A tryptophan on one helix of the bacterial ribonuclease VapC lay beside the starting nanobody's CDR1, amid nonpolar and charged side chains. All structures and binding outcomes here were computed by a model, not measured. Numbering runs sequentially along each chain, without an antibody scheme.

Target: MTVAPTHLLDTSVYSQVLKPRPLPSVVRRWQQLGDDRLAISSICEAELLYGLALRGSERLYASYERALKDRLRMFAVDRAVAVAFAASKAAQREKGRMVADLDLLIAATAKAHGLVVATTNAKHFNLLEGLAVEDWSQ

Starting nanobody: EVQLVESGGGLVQPGGSLRLSCTASGMSAAFASMGWYRQAPGNQRELAATIDFLGDTDYADSVKGRFTISRDKNTVYLQMNSLKPEDTAVYYCHLEVEYDDDDSAEYWGQGTQVTVSS

The predicted pose of the binder on its target:
């Protein structure tokens, strides 16, 4: 039985499962919500896998397969996400702001699906209008 | 309502094999250590094997080389090979999450019986 996700993790939270000393605040909030309330975008998955590819560690990739692969619901960049991304990027450009495209795609996924972004880097998302953000660093 | 549901126990002849599984529900095991403790009649519950969320394992000396622990997401497995009569016990799934040095939570399954006899 599954419930609907409420939170979209960015990479700073998602990657904590692979760290020897994950942040206690992330552990508590992940446990409180449970896996079924948490989701990632395909962009977050891509960022994590890129980091693993750079390290080239068979052991770390095995940890990813054991702990993260297929654990959380994953949302693709579909038409709804593309529409949200385009609107957000245009609005940021009108304000003379340059936010990284990957962060905009993660935010657009959250907007398209009505999710709260969970991050340890809230400043990356605070400039984006209409986005609910939770800082899981504390 | 956290639940640890064990399966895979049973009756087996000496030298045989069994595979236990335990699935955690009602919580995430993403940051958990999971493992198996066992208790024979009249004895204290003792560690058989653990695996933490990073994949690091620990085994009791009495089972090293015969038992292998592994995990996949919220499920922990214990492959028990070359079983001996002294392995007869109730096997309990155990899950522990450490938040801080001073703050942790732990949970136990109901147990599954393993009996090794001819």
């Amino acid at each position: 039985m599954t419930v609907a996700p409420t939170h979209l993790l960015d990479t700073s939270v998602y990657s904590q499962v692979l760290k020897p000393r994950p942040l206690p605040s992330v552990v508590r909030r992940w446990q409180q919500l449970g896996d079924d309330r948490l989701a990632i975008s395909s962009i977050c998955e891509a960022e994590l896998l890129y980091g693993l590819a750079l390290r080239g560690s068979e052991r770390l990739y095995a940890s990813y397969e054991r702990a993260l692969k297929d654990r959380l619901r994953m949302f693709a960049v579909d038409r709804a996400v593309a529409v949200a991304f385009a609107a957000s990027k245009a609005a940021q450009r009108e304000k003379g702001r340059m936010v990284a495209d990957l962060d905009l795609l993660i935010a657009a996924t959250a907007k398209a699906h009505g999710l709260v972004v969970a991050t340890t880097n809230a400043k990356h998302f605070n400039l984006l209008e209409g986005l609910a953000v939770e800082d899981w660093s504390q | 309502e956290v639940q640890l549901v064990e399966s895979g126990g049973g009756l087996v002849q000496p030298g045989g094999s069994l595979r236990l599984s335990c699935t955690a529900s009602g919580m995430s095991a993403a940051f958990a250590s999971m493992g198996w403790y066992r208790q024979a009649p009249g004895n204290q519950r003792e560690l058989a094997a653990t695996i933490d969320f990073l994949g690091d394992t620990d085994y009791a000396d009495s089972v090293k080389g015969r038992f292998t622990i592994s995990r996949d997401k919220n499920t922990v497995y214990l492959q028990m090979n070359s079983l001996k009569p002294e392995d007869t016990a109730v096997y309990y799934c155990h899950l522990e999450v450490e938040y801080d040095d001073d703050d942790s939570a732990e949970y136990w399954g109901q147990g599954t019986q393993v009996t090794v006899s001819s």

That tryptophan, the target's Trp30, touched the binder's Ser28, Ala30 and Phe31. The binder's CDR3 lay against the target's Arg28 and Gln31, and its framework Lys73 hydrogen-bonded to the target's backbone.

## Mutant 1

The S28H/F31W/D100V variant's affinity was estimated to be far below the starting design's, and no reliable pose emerged. The binder's Ser28 had hydrogen-bonded to the target's Trp30, Gln31 and Asp35. Its Phe31 had nestled among the target's Gln16, Val17, Pro22, Val27 and Trp30, and its Asp100 had paired with the target's Arg28. Crowding in CDR1 or the lost charge could have been responsible.

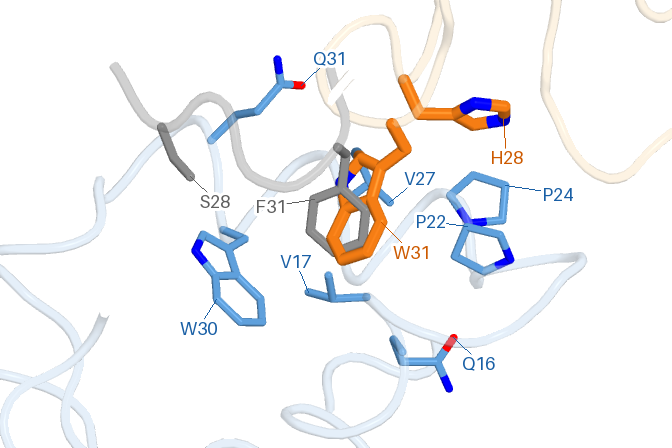
F31W and S28H by the target's Val17, Trp30 and Gln31, with old side chains gray, new ones orange and target residues blue. These views use one predicted model apiece and draw its polar contacts as dashes; the text goes by what most predictions agree on, which may be fewer bonds.

## Mutant 2

The S28P/F53Y/L54F mutation severely compromised predicted affinity and left the pose uncertain. Proline removed the binder's Ser28 hydroxyl and backbone NH. In CDR2, Phe53 had rested on the target's Val17 and Pro22, and Leu54 on its Leu18, Lys19 and Pro20, where larger replacements may have fitted poorly.

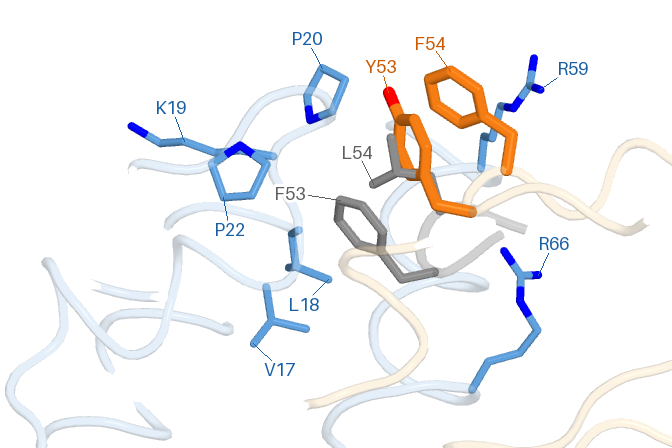
L54F and F53Y near the target's Val17, Leu18, Pro20 and Pro22.

## Mutant 3

Adding S28H/A29Q was expected to make binding much weaker. The model could not settle on a pose. The binder's Ala29 had only grazed the target's Arg71, so suspicion fell more on losing the hydrogen-bonded serine.

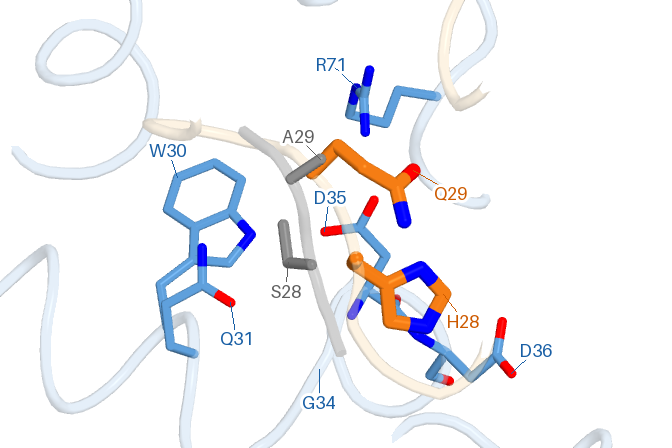
S28H and A29Q near the target's Trp30, Asp35 and Arg71.

## Mutant 4

With F53S/A105T, the binder appeared in the model to bind more tightly, and this became the best design so far. Ser53 gave up the phenylalanine's packing and merely brushed the target's Ala67, while the binder's Ala30 now reached the target's Val17. Position 105 in CDR3 had no lasting contact either way. Removing the ring may have let CDR1 settle, though neither swap was tested alone.

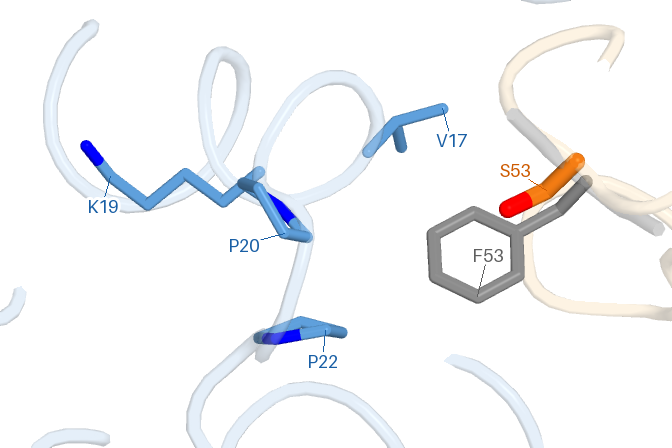
F53S beside the target's Val17, Pro20 and Pro22.

## Mutant 5

G55P/D101Y seemed to hurt predicted binding badly. Pro55 in CDR2 added packing against the target's Ser63 and Arg66, but Tyr101 in CDR3 forfeited the aspartate's salt bridge to the target's Arg21. The binder's Ser28 also lost its backbone hydrogen bond to the target's Gln31. The lost charge or a stiffened CDR2 may have outweighed the new packing.

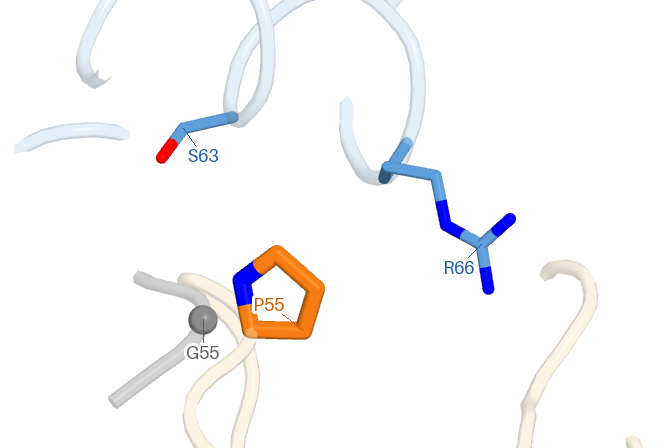
G55P next to the target's Ser63 and Arg66.

## Mutant 6

Modelling placed S28T/E98P/Y99F below the best design so far. Thr28 kept a hydroxyl and the serine's hydrogen bonds, adding one to the target's Arg71. In CDR3, Pro98 made no stable contact, and Phe99 touched only the target's Arg28, where tyrosine had also covered Val27 and Gln31. The cost may therefore have come from CDR3.

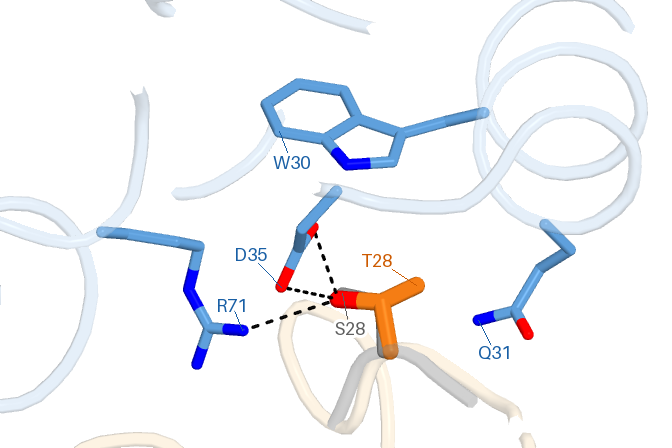
S28T among the target's Trp30, Gln31, Asp35 and Arg71.

## Mutant 7

The S28R/A29L variant's affinity was estimated to be far lower than that of the best design so far, with no dependable pose. Arginine might in principle have paired with the target's Asp35, but it was probably too long for the serine's place, and leucine added further bulk to CDR1.

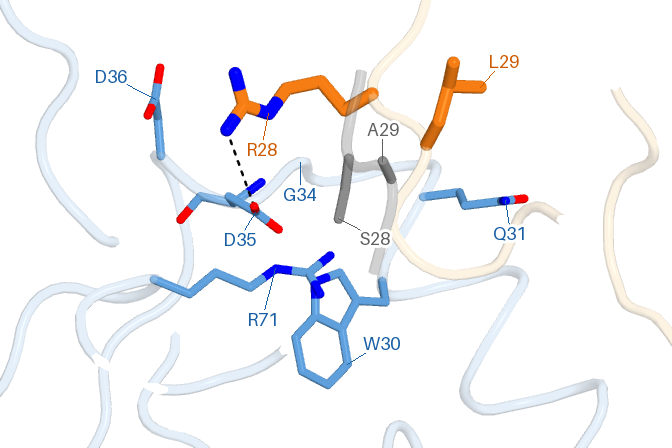
S28R and A29L near the target's Gln31, Asp35 and Arg71.

## Mutant 8

The S28F/A30V mutation sharply reduced predicted affinity. The pose shifted, and Phe28 leaned on the target's Gln31 without the serine's hydrogen bonds. Val30 retained the target's Val17 and Arg71 but lost its Trp30. CDR3 gained contacts, while the binder's Lys73 lost hydrogen bonds to the target's Arg66 and Lys69, suggesting that bulk in CDR1 had pried the framework loose.

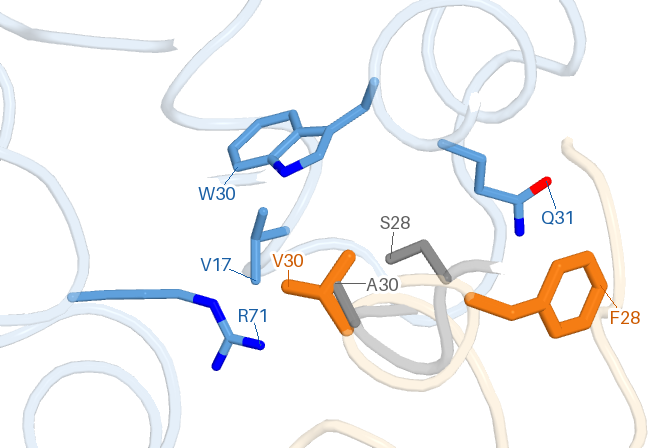
S28F and A30V by the target's Val17, Trp30, Gln31 and Arg71, with the old binder laid onto the new pose.

## Mutant 9

Adding A30V/E96V was expected to tighten binding, and both swaps were kept. Val30 touched the target's Val17, Trp30 and Arg71, as alanine had, perhaps filling that space more fully. Position 96 in CDR3 stayed out of steady contact. Credit could not be divided, but valine's fit here pointed to Phe28 as the problem in mutant 8.

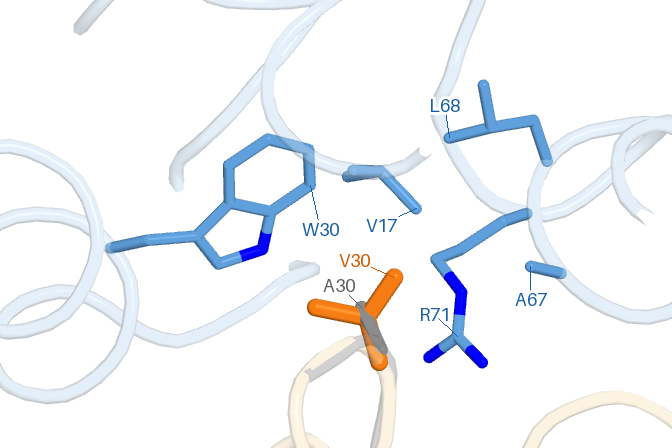
A30V against the target's Val17, Trp30 and Arg71.

## Mutant 10

With G55P/E98N, the modelled binder appeared to bind less tightly than the new best design. Pro55 again met the target's Ser63 and Arg66, but the binder's Leu54 lost its packing on the target's Leu18 and its backbone hydrogen bond to Arg66. Asn98, like the glutamate, only skimmed the target's Val27. This second setback with Pro55 suggested that CDR2 needed glycine's flexibility.

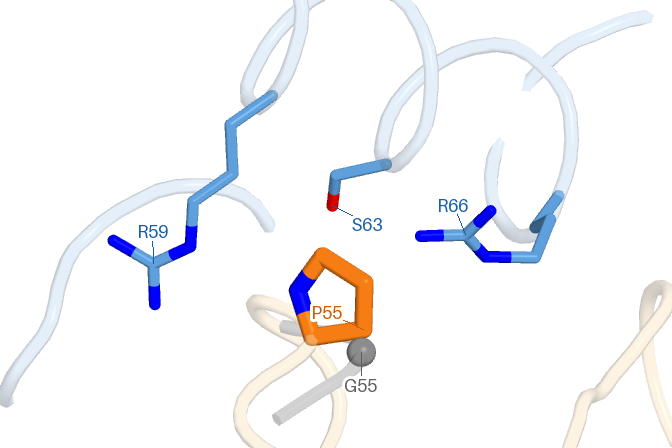
G55P near the target's Arg59, Ser63 and Arg66.

## Mutant 11

M27N/D100Y seemed very damaging to computed binding. Binder position 27 hardly touched the target's Gln31 before or after. Tyr100 lay on the target's Pro22, abandoning the aspartate's contact with Pro24 and salt bridge to Arg28. The binder's Asp101 took up that arginine, apparently without making good the loss, and the binder's Ser28 and Lys73 lost hydrogen bonds to the target's Arg71.

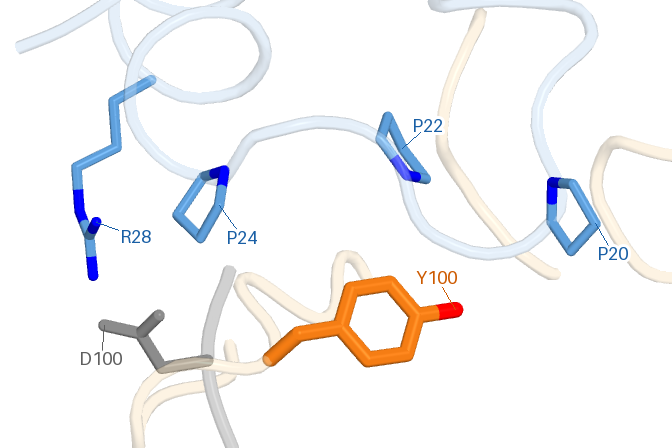
D100Y near the target's Pro22, Pro24 and Arg28.

## Mutant 12

Prediction put S28D/F31I far below the best design so far, without a trustworthy pose. Aspartate would have brought negative charge up to the target's Asp35, and branched isoleucine probably could not reproduce the broad packing of the binder's Phe31.

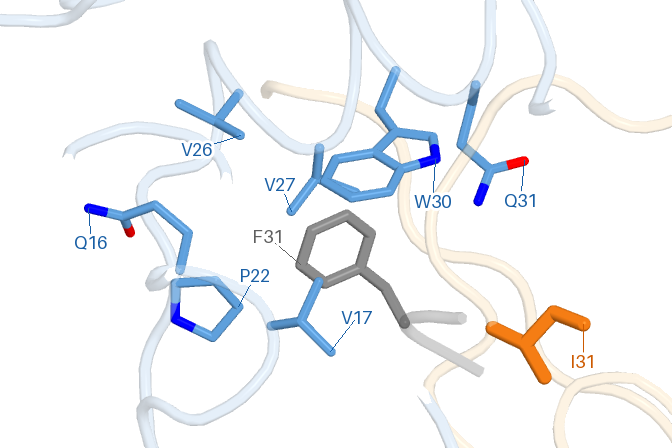
F31I by the target's Val17, Val27 and Trp30, with the variant laid onto the earlier design's pose.

## Mutant 13

The S28E/F31H variant's affinity was estimated to be much lower than that of the best design so far. Its placement was unresolved. Glutamate risked repelling the target's Asp35, while histidine offered a polar ring to the largely nonpolar patch that phenylalanine had covered.

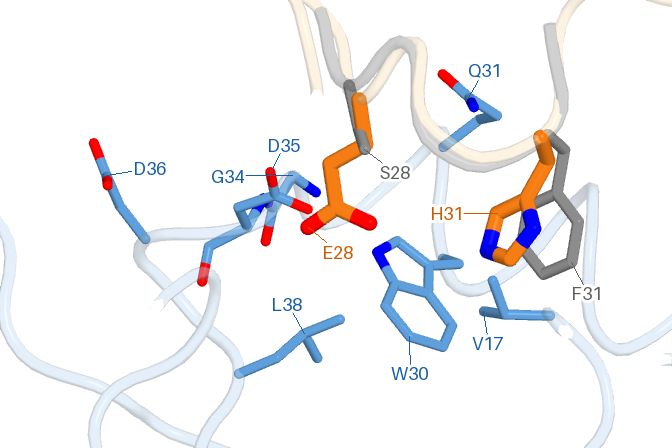
F31H and S28E near the target's Val17, Trp30 and Asp35, with the variant laid onto the earlier design's pose.

## Mutant 14

The F31I/E98H mutation greatly compromised predicted affinity. No convincing pose was found, even with the binder's Ser28 intact. Since its Glu98 had scarcely met the target, losing the Phe31 ring was the likelier cause.

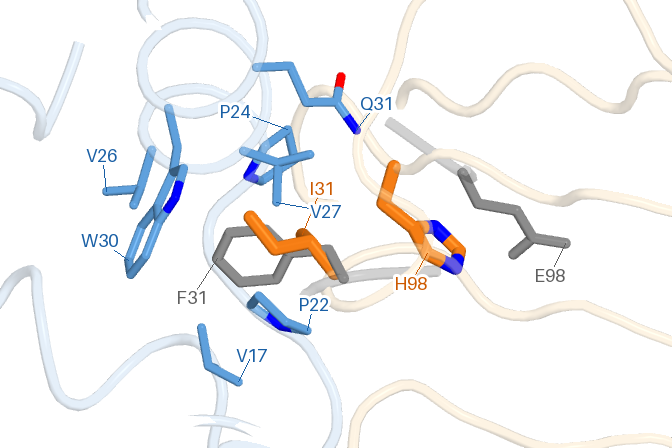
F31I and E98H near the target's Val17, Pro22, Val27 and Trp30.

## Mutant 15

Adding S28P/Y99W was expected to weaken binding drastically, and the pose was again uncertain. Proline could not supply the serine's hydrogen bonds, and tryptophan may have been too wide for the tyrosine's seat on the target's Val27, Arg28 and Gln31.

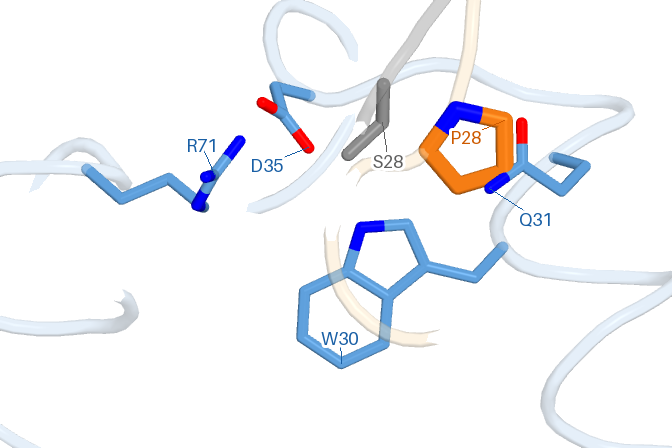
S28P by the target's Gln31, Asp35 and Arg71, with the variant laid onto the earlier design's pose.

## Mutant 16

With D52S/E98K/D102E, the binder appeared to bind more tightly in the model, and all three swaps were carried forward. Binder positions 52 and 102 made no steady contact, and Lys98 just brushed the target's Val27, as glutamate had. The swaps reduced the binder's negative charge, but the contacts did not explain the gain.

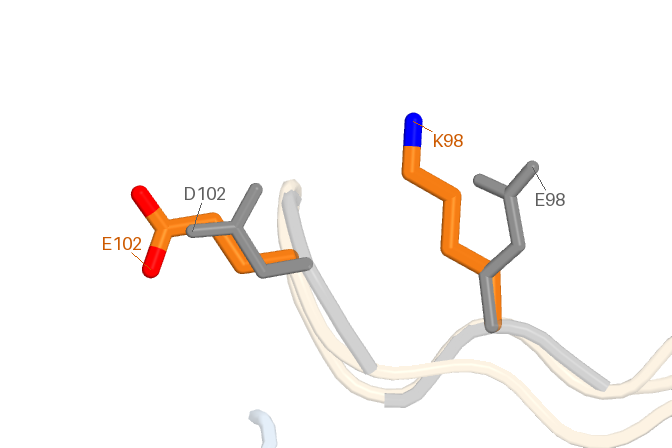
E98K and D102E, with no target residue close enough to be drawn.

## Mutant 17

Y99G/D100E seemed to hurt predicted binding relative to mutant 16. Glu100 preserved the contact with the target's Pro24 and the salt bridge to its Arg28. Gly99 lost all the tyrosine's packing, and the binder's Asp103 let go of the same arginine. The missing ring was the more plausible cause.

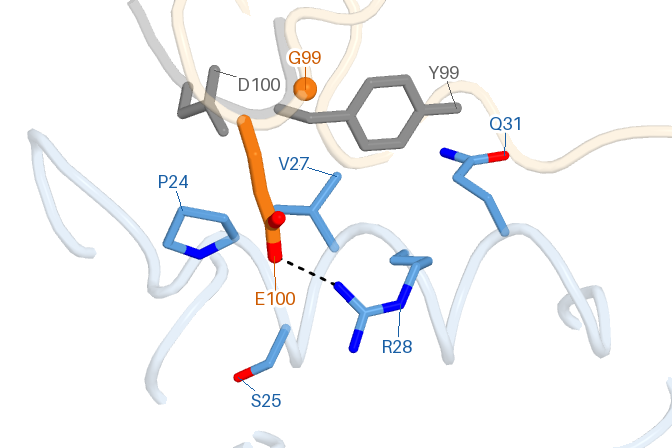
D100E and Y99G near the target's Pro24, Val27, Arg28 and Gln31.

## The final design

Mutant 16 was the best overall, carrying A30V/D52S/F53S/E96V/E98K/D102E/A105T. It had a confidently modelled interface and was predicted to bind far better than the start.

Final nanobody: EVQLVESGGGLVQPGGSLRLSCTASGMSAVFASMGWYRQAPGNQRELAATISSLGDTDYADSVKGRFTISRDKNTVYLQMNSLKPEDTAVYYCHLVVKYDDEDSTEYWGQGTQVTVSS

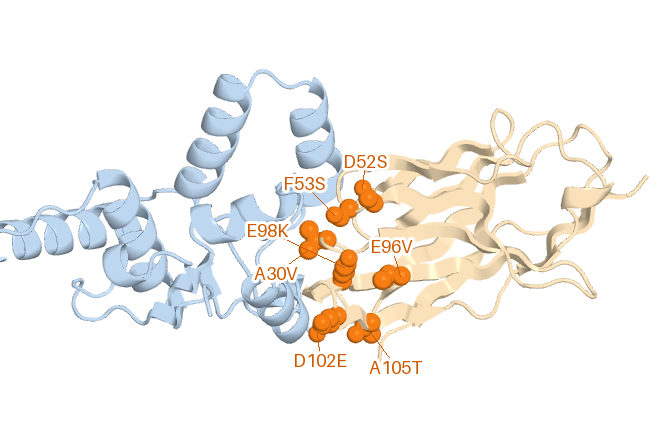
The final complex, target pale blue and binder pale orange, with side chains that differ from the start as orange spheres.

## What the predictions favored

In CDR1, the predictions favored a small hydroxyl at 28, hydrogen-bonded to the target's Asp35 and Arg71, and valine at 30 with phenylalanine at 31, both packed on the target's Val17 and Trp30. Every mutant altering binder position 28 or 31 fared worse, though always with other swaps present. Bulky, charged or proline side chains at 28, and any replacement of Phe31, looked best avoided.

In CDR3, they favored tyrosine at 99 across the target's Val27, Arg28 and Gln31, with acidic residues at 100 and 103 pairing with that arginine. In CDR2, they favored a small residue at 53, leucine at 54 against the target's Leu18, and glycine over proline at 55. The framework's Lys73 and Asn74, never varied, held the target's stretch from Glu65 to Arg71 through hydrogen bonds. The predicted gains all came from changes around these anchors that left the anchors themselves in place.